# Interface mutations in an antibody Fv against uroporphyrin-III C-methyltransferase

Target, uroporphyrin-III C-methyltransferase: MIYIKRIYDKYTPEEGFRVLVERLWPRGISKEKAHIDLWMKDIAPSTELRKWFNHEDEKWEEFVKRYTIELSGNEEIGKLKELVKEHTKVTFVYSARNVEHNSAVALKNIVESIDSHIS

Starting Fv, numbered sequentially along each chain: VH: QVQLVQSGAEVKKPGASVKVSCKASGYTFTSLFMHWVRQAPGQGLEWMGRIGLDSEYIKYAPRLQDRVTMTRDTSTSTVYMELSSLRSEDTAVYYCARRAPGSDDGGGALAYWGQGTTVTVSS VL: DVVMTQSPLSLPVTLGQPASISCKSSQSLLLDNGDTYLNWFQQRPGQSPRRLIYKASNRASGVPDRFSGSGSGTDFTLKISRVEAEDVGVYYCMQNYNDLYTFGQGTRLEIK

Predicted starting complex, target first:
Amino acid sequence: MIYIKRIYDKYTPEEGFRVLVERLWPRGISKEKAHIDLWMKDIAPSTELRKWFNHEDEKWEEFVKRYTIELSGNEEIGKLKELVKEHTKVTFVYSARNVEHNSAVALKNIVESIDSHIS
Amino acid sequence: QVQLVQSGAEVKKPGASVKVSCKASGYTFTSLFMHWVRQAPGQGLEWMGRIGLDSEYIKYAPRLQDRVTMTRDTSTSTVYMELSSLRSEDTAVYYCARRAPGSDDGGGALAYWGQGTTVTVSS
Amino acid sequence: DVVMTQSPLSLPVTLGQPASISCKSSQSLLLDNGDTYLNWFQQRPGQSPRRLIYKASNRASGVPDRFSGSGSGTDFTLKISRVEAEDVGVYYCMQNYNDLYTFGQGTRLEIK
């Protein structure tokens, strides 16, 4: 099962396998304190897409569409799907302040949509 | 068919170390993780930890974390479990195990098991 | 750590009769997706463990239908509808609800 959590929120062991889905390491937190099992920087939206989106909620649906296109050519998506199968709980960790419209939420929706088409 | 083949039996003295290998064959490269489980004579099963085949994905059981080291060699499809500072209570059969490939069976379930490696620690 | 407690620890059964093994967890193994992360294993004498049941009630491939799992939350049962000679061995429950897998103590099934 895929969960989503902000890296600055309190860590709990119930989060399972923690995957950081940001292109850059978040400021102000060390690797030792972050409890990240895997940093998948190349799964994150392109710098261009992230800057275009700029956390503007009205762009959310278009952001998800463009990110889906980026992921269709991304070699890391297969590895991520295997990680989700290997662990009962996987948490996509992000740094943005917007808890509803961030790249981790988009990634979860995209991965779950791909799995529904495969089965 | 997936097959996990482990190294042979070992006899060690207290304070020594032991390194057990588990070689995967067949289509096991699609699995990202290998687990280790041990069983003392006449006792139950104890999960020791898991290692990702990229080695950066390691988790140890808290009781053993100070003494266990897991490594891998991707060129030979082999994972290793090393237990240091051996005590008589470490006498056990050591198993490697993993999930079924391509299965959606709850992630991390231990579907395939190696044949086991007997480690005897005696003075 | 999630503690798994089995009962009975020793189970003599008459050949052809049903057997029932209980497993209790120290916390709920139910996840938000509605699945329960409990497994059952069989270990025959001199052999490696073999998975019988996953997600509390799903039989693994190649497991006879006389084996069934049930339960929810913290209370689980493995049933064998008609015990056969090859069923002699030790049965373990295991949780994979979290990353720190834990097993029950085992239940030794023997023909009396």

All structures and effects on binding were computed rather than measured.

## Heavy CDR3 and light CDR1

In trial 1, heavy G108N strengthened predicted binding and became the baseline. The glycine had only grazed target Lys85 and Glu86. Asparagine lay against target Glu86 and His87 and hydrogen-bonded to the Glu86 backbone and Thr88, suggesting that its short amide reached polar groups that glycine had left unused.

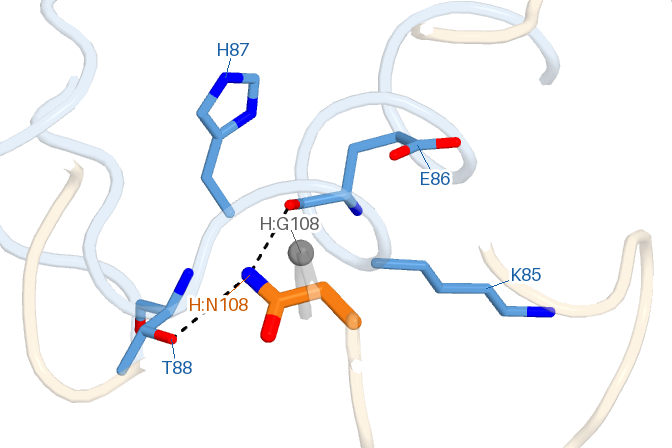
Heavy G108N is shown with the old residue in gray, the new in orange, and target Lys85, Glu86, His87 and Thr88 in blue. Dashes in these pictures mark polar contacts in a single prediction; the description keeps to bonds found in a majority of the models.

Trial 2 combined light L30V and L31F, and predicted binding was much weaker. Light Leu30 had made no stable target contact, whereas Leu31 had rested against target Met1 and Lys89. The variant could not be placed reliably. Phenylalanine may have fitted poorly, or valine may have disturbed the loop.

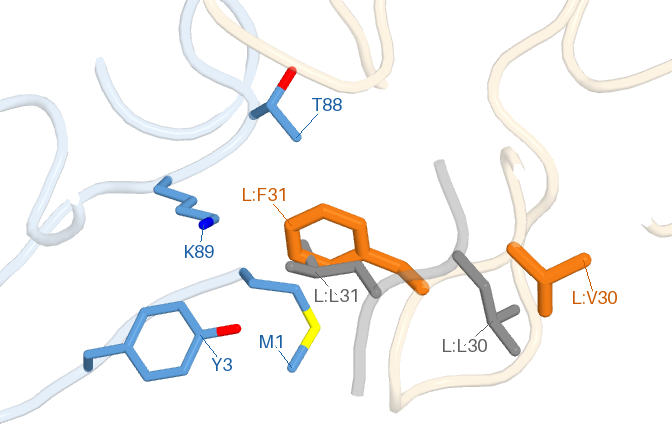
Light L30V and L31F are shown with target Met1, Tyr3, Thr88 and Lys89.

Heavy R99N, in trial 3, greatly weakened predicted binding. The arginine had formed salt bridges with target Glu82 and Glu86 and lain alongside Lys85. No dependable binding arrangement emerged for the variant, plausibly because asparagine lacked both the reach and the charge to pair with these glutamates.

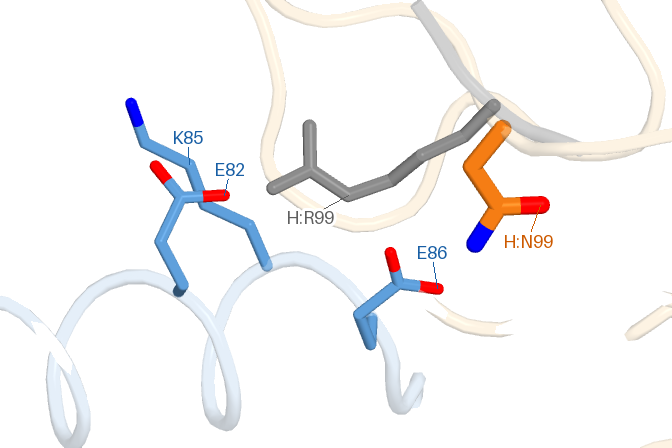
Heavy R99N is overlaid on the baseline pose beside target Glu82, Lys85 and Glu86.

Trial 4 paired heavy S103E with the reversion N108G and gave weaker predicted binding, so the trial 1 baseline stood. Heavy position 103 only brushed target Lys85 as either residue, while the restored glycine lost the hydrogen bonds to target Glu86 and Thr88. Given trial 1, the reversion was the likelier cause.

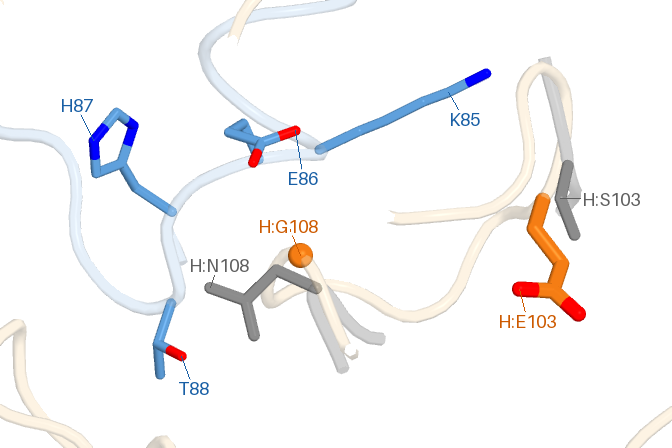
Heavy S103E and N108G are shown with target Lys85, Glu86, His87 and Thr88.

## Light CDR1 and CDR3, heavy CDR1 and CDR2

With heavy L32H and light D99N in trial 5, predicted binding was stronger, and both mutations were carried forward. Heavy position 32 went from no stable contact to a marginal one with target Glu82. Light Asp99 had skimmed target Gly16, Phe17 and His87, whereas asparagine settled against His87 and Lys89 and hydrogen-bonded to the backbones of Thr88 and Lys89. An amide can donate hydrogen bonds where a carboxylate cannot, which may have helped, although neither mutation was tested alone.

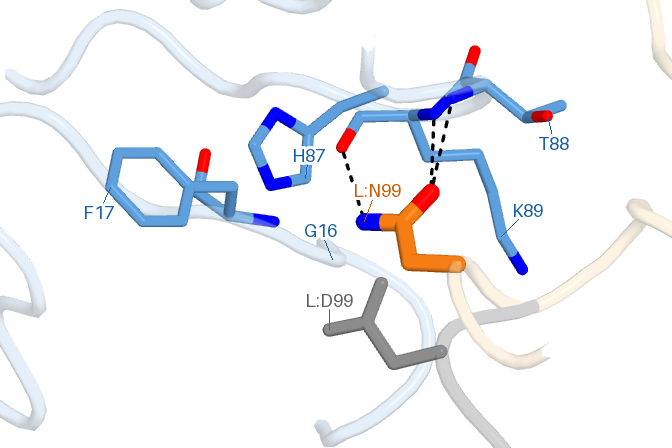
Light D99N is shown with target Gly16, Phe17, His87, Thr88 and Lys89.

Trial 6, light L31N, left predicted binding far weaker. The leucine's contacts with target Met1 and Lys89 gave way to a hydrogen bond with Tyr3, and light Tyr97 gained one with target Lys89. These bonds apparently could not replace nonpolar contact with the methionine and the lysine's hydrocarbon stem.

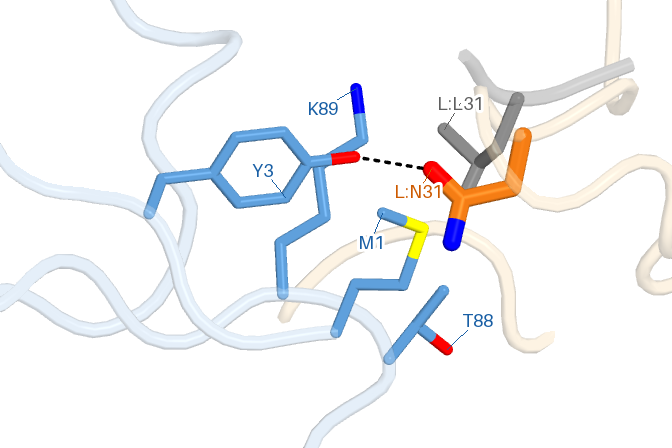
Light L31N is shown with target Met1, Tyr3, Thr88 and Lys89.

In trial 7, heavy D54N sharply weakened predicted binding. Neither residue held a persistent target contact in this comparison, so the contacts did not explain the result.

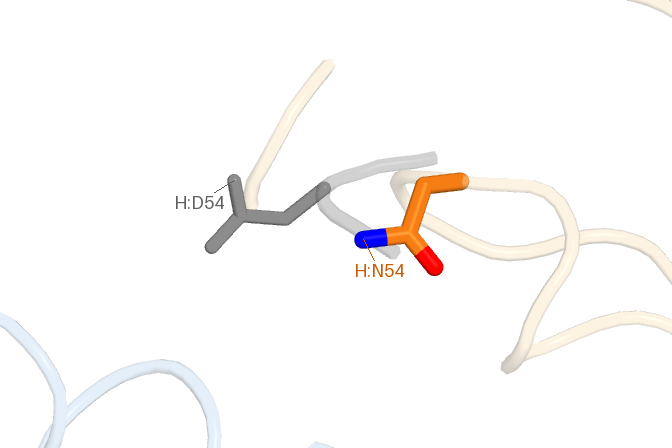
Heavy D54N is shown with the baseline overlaid on the variant's pose and no target residue near enough to draw.

Heavy S31Y and light N96H, combined in trial 8, made predicted binding much weaker. The tyrosine leaned on target Lys79 and Glu82, where serine had only brushed Glu82. The histidine kept a backbone hydrogen bond to target Thr88 and added another bond to it. Light Leu31 and Tyr97 also gained contacts, but heavy Asn108 lost its hold on target Glu86 and Thr88. The larger side chains may have shifted the interface at that residue's expense.

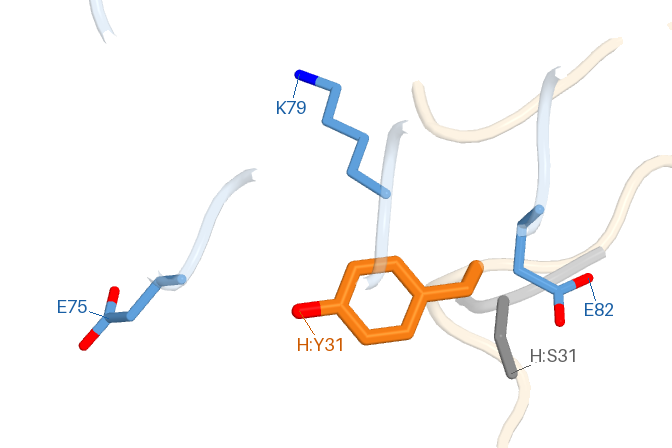
Heavy S31Y is shown near target Glu75, Lys79 and Glu82, with the baseline overlaid on the variant's pose.

Trial 9 introduced heavy F33K, and predicted binding became far weaker. The phenylalanine had covered target Leu83, Glu86 and His87, and the variant had no reliable modelled position. A flexible, charged chain was probably a poor substitute for the ring, even beside a glutamate.

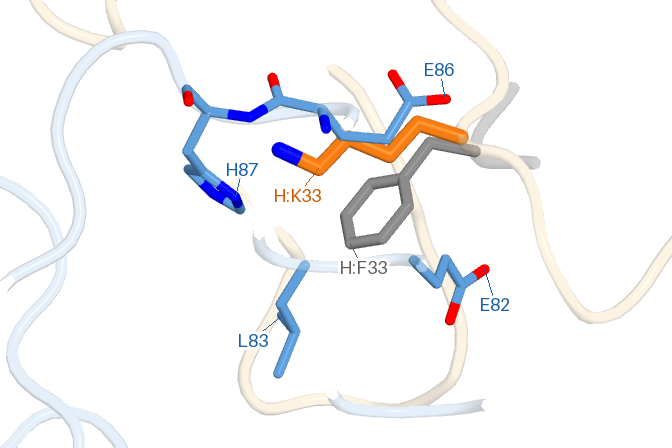
Heavy F33K is overlaid on the baseline pose beside target Glu82, Leu83, Glu86 and His87.

## Heavy-chain loops along the target helix, and light CDR1

For heavy R99D with N108Y, in trial 10, predicted binding was much weaker, leaving the trial 5 baseline in place. The arginine had formed a salt bridge with target Glu86, and the asparagine had hydrogen-bonded to Glu86 and Thr88. The variant's placement was uncertain. Aspartate may have repelled the glutamate and tyrosine may have crowded the site, but their effects could not be separated.

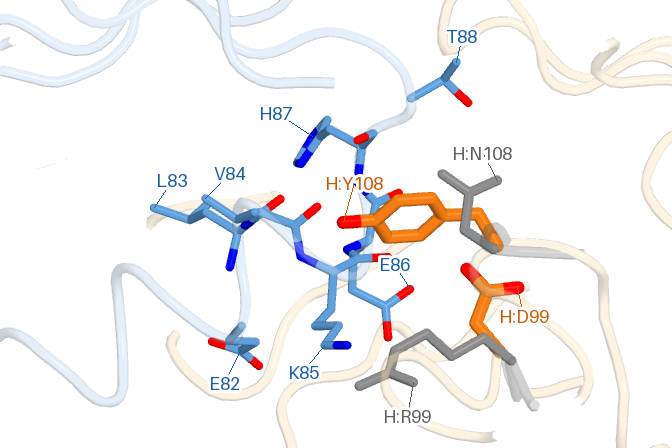
Heavy R99D and N108Y are overlaid on the baseline pose beside target Glu82 through Thr88.

Trial 11 combined heavy G102D with light N33D, giving stronger predicted binding and a new baseline. Where heavy Gly102 had scarcely reached target Lys85, aspartate formed a salt bridge, while light position 33 loosened its contact with target Met1. Heavy Ser55 also gained contacts with target Glu82 and Leu83, and heavy Tyr57 traded target Leu38 for Phe17. The new charge pair was a plausible contributor, though no variant isolated it.

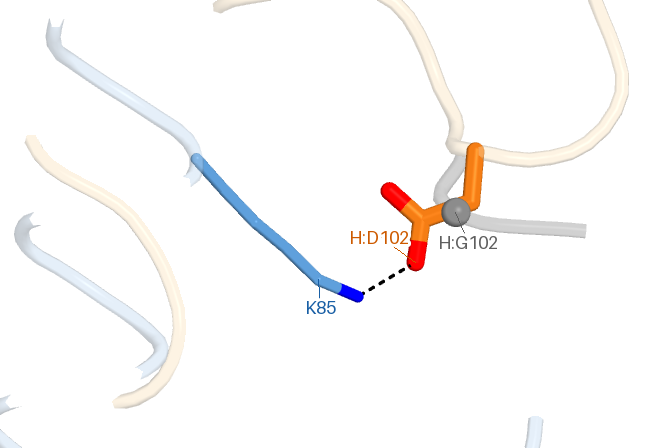
Heavy G102D is shown with target Lys85.

In trial 12, heavy D54N and Y57I left predicted binding essentially unchanged and were not retained. In this baseline heavy Asp54 hydrogen-bonded to target Lys79 and Glu82, contacts that asparagine lost. Isoleucine preserved the tyrosine's contacts with target Phe17 and Leu83, but not Asp37. Heavy Phe33 and Leu53 lost backbone hydrogen bonds, while Leu53 settled against target Lys79, Glu82 and Leu83, perhaps compensating. The contrast with trial 7 suggested that the cost of D54N depended on its surroundings.

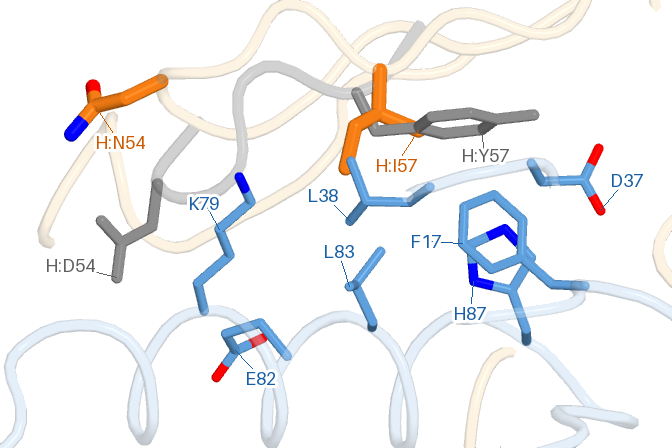
Heavy D54N and Y57I are shown with target residues including Phe17, Asp37, Lys79, Glu82 and Leu83.

Heavy F33G and L53V, in trial 13, greatly weakened predicted binding. The ring's broad contact with target Glu82, Leu83, Glu86 and His87 shrank to a backbone hydrogen bond with Glu82. Valine lay against target Lys79 and Glu82 in place of the leucine's backbone bond to Glu82. Heavy Asp54 gained a salt bridge with target Lys79, but it and heavy Ser55 lost hydrogen bonds to target Glu82. Loss of the ring was a likely cause given trial 9, although the valine may have contributed.

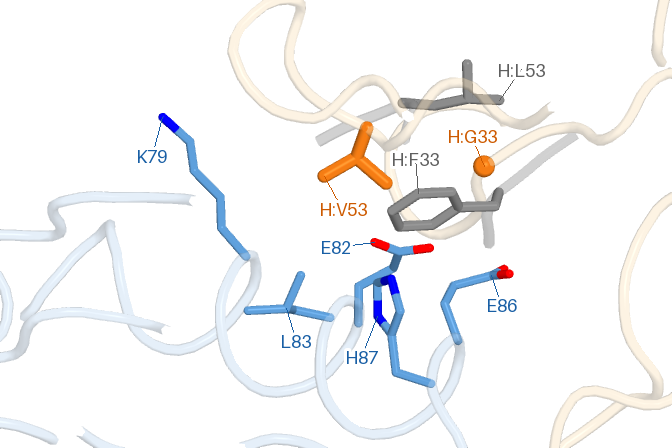
Heavy F33G and L53V are shown with target Lys79, Glu82, Leu83, Glu86 and His87.

Trial 14, heavy N108Q, gave weaker predicted binding. Glutamine kept the hydrogen bond to target Thr88 but bonded to the backbone of Lys85 instead of Glu86. Light Tyr97 gained a bond to target Glu14, and heavy Tyr57 lost contact with target Asp37. The extra methylene seemed to position the amide less favorably.

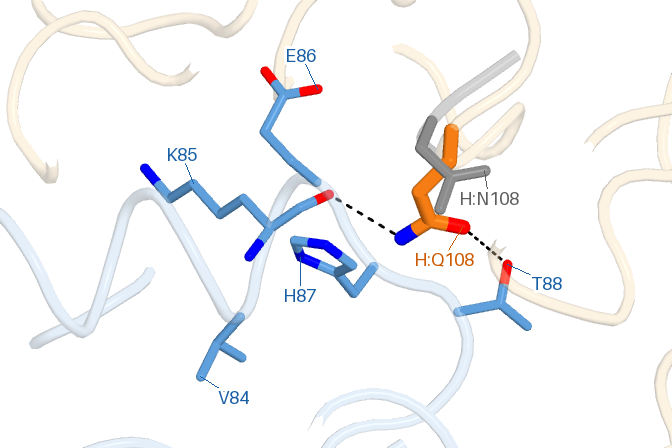
Heavy N108Q is shown with target Val84 through Thr88.

## The whole interface

The best design came from trial 11 and carried heavy L32H, G102D and G108N with light N33D and D99N. Its predicted binding was much stronger than that of the starting Fv, and its interface was modelled with confidence.

Final Fv: VH: QVQLVQSGAEVKKPGASVKVSCKASGYTFTSHFMHWVRQAPGQGLEWMGRIGLDSEYIKYAPRLQDRVTMTRDTSTSTVYMELSSLRSEDTAVYYCARRAPDSDDGGNALAYWGQGTTVTVSS VL: DVVMTQSPLSLPVTLGQPASISCKSSQSLLLDDGDTYLNWFQQRPGQSPRRLIYKASNRASGVPDRFSGSGSGTDFTLKISRVEAEDVGVYYCMQNYNNLYTFGQGTRLEIK

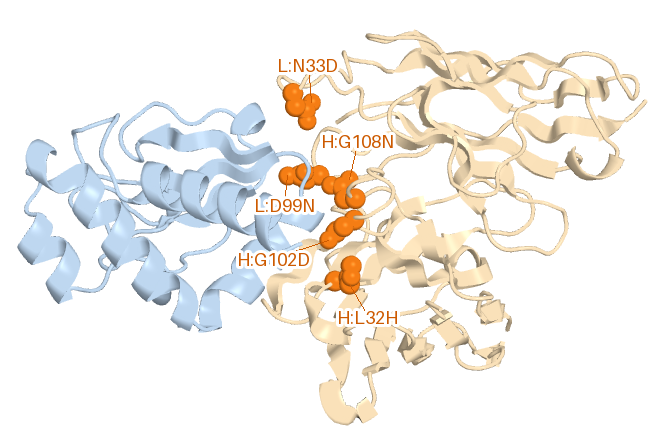
The final complex is shown with the target in pale blue, the Fv in pale orange and the mutated side chains as orange spheres.

Along the target segment from Lys79 to Lys89, the predictions favored an aromatic ring at heavy 33 over target Leu83 and His87, a long positive side chain at heavy 99 facing target Glu86, and a short amide at heavy 108 bonding to target Glu86 and Thr88. They also favored leucine at light 31 against target Met1 and Lys89. An amide at light 99 and an acid at heavy 102 opposite target Lys85 had support only from paired mutations.

The predictions argued against removing the ring at heavy 33, neutralizing or reversing the charge at heavy 99, changing the length of heavy 108, or making light 31 polar. Aspartate remained the safer choice at heavy 54, and new contacts seldom paid when they came at the cost of established ones.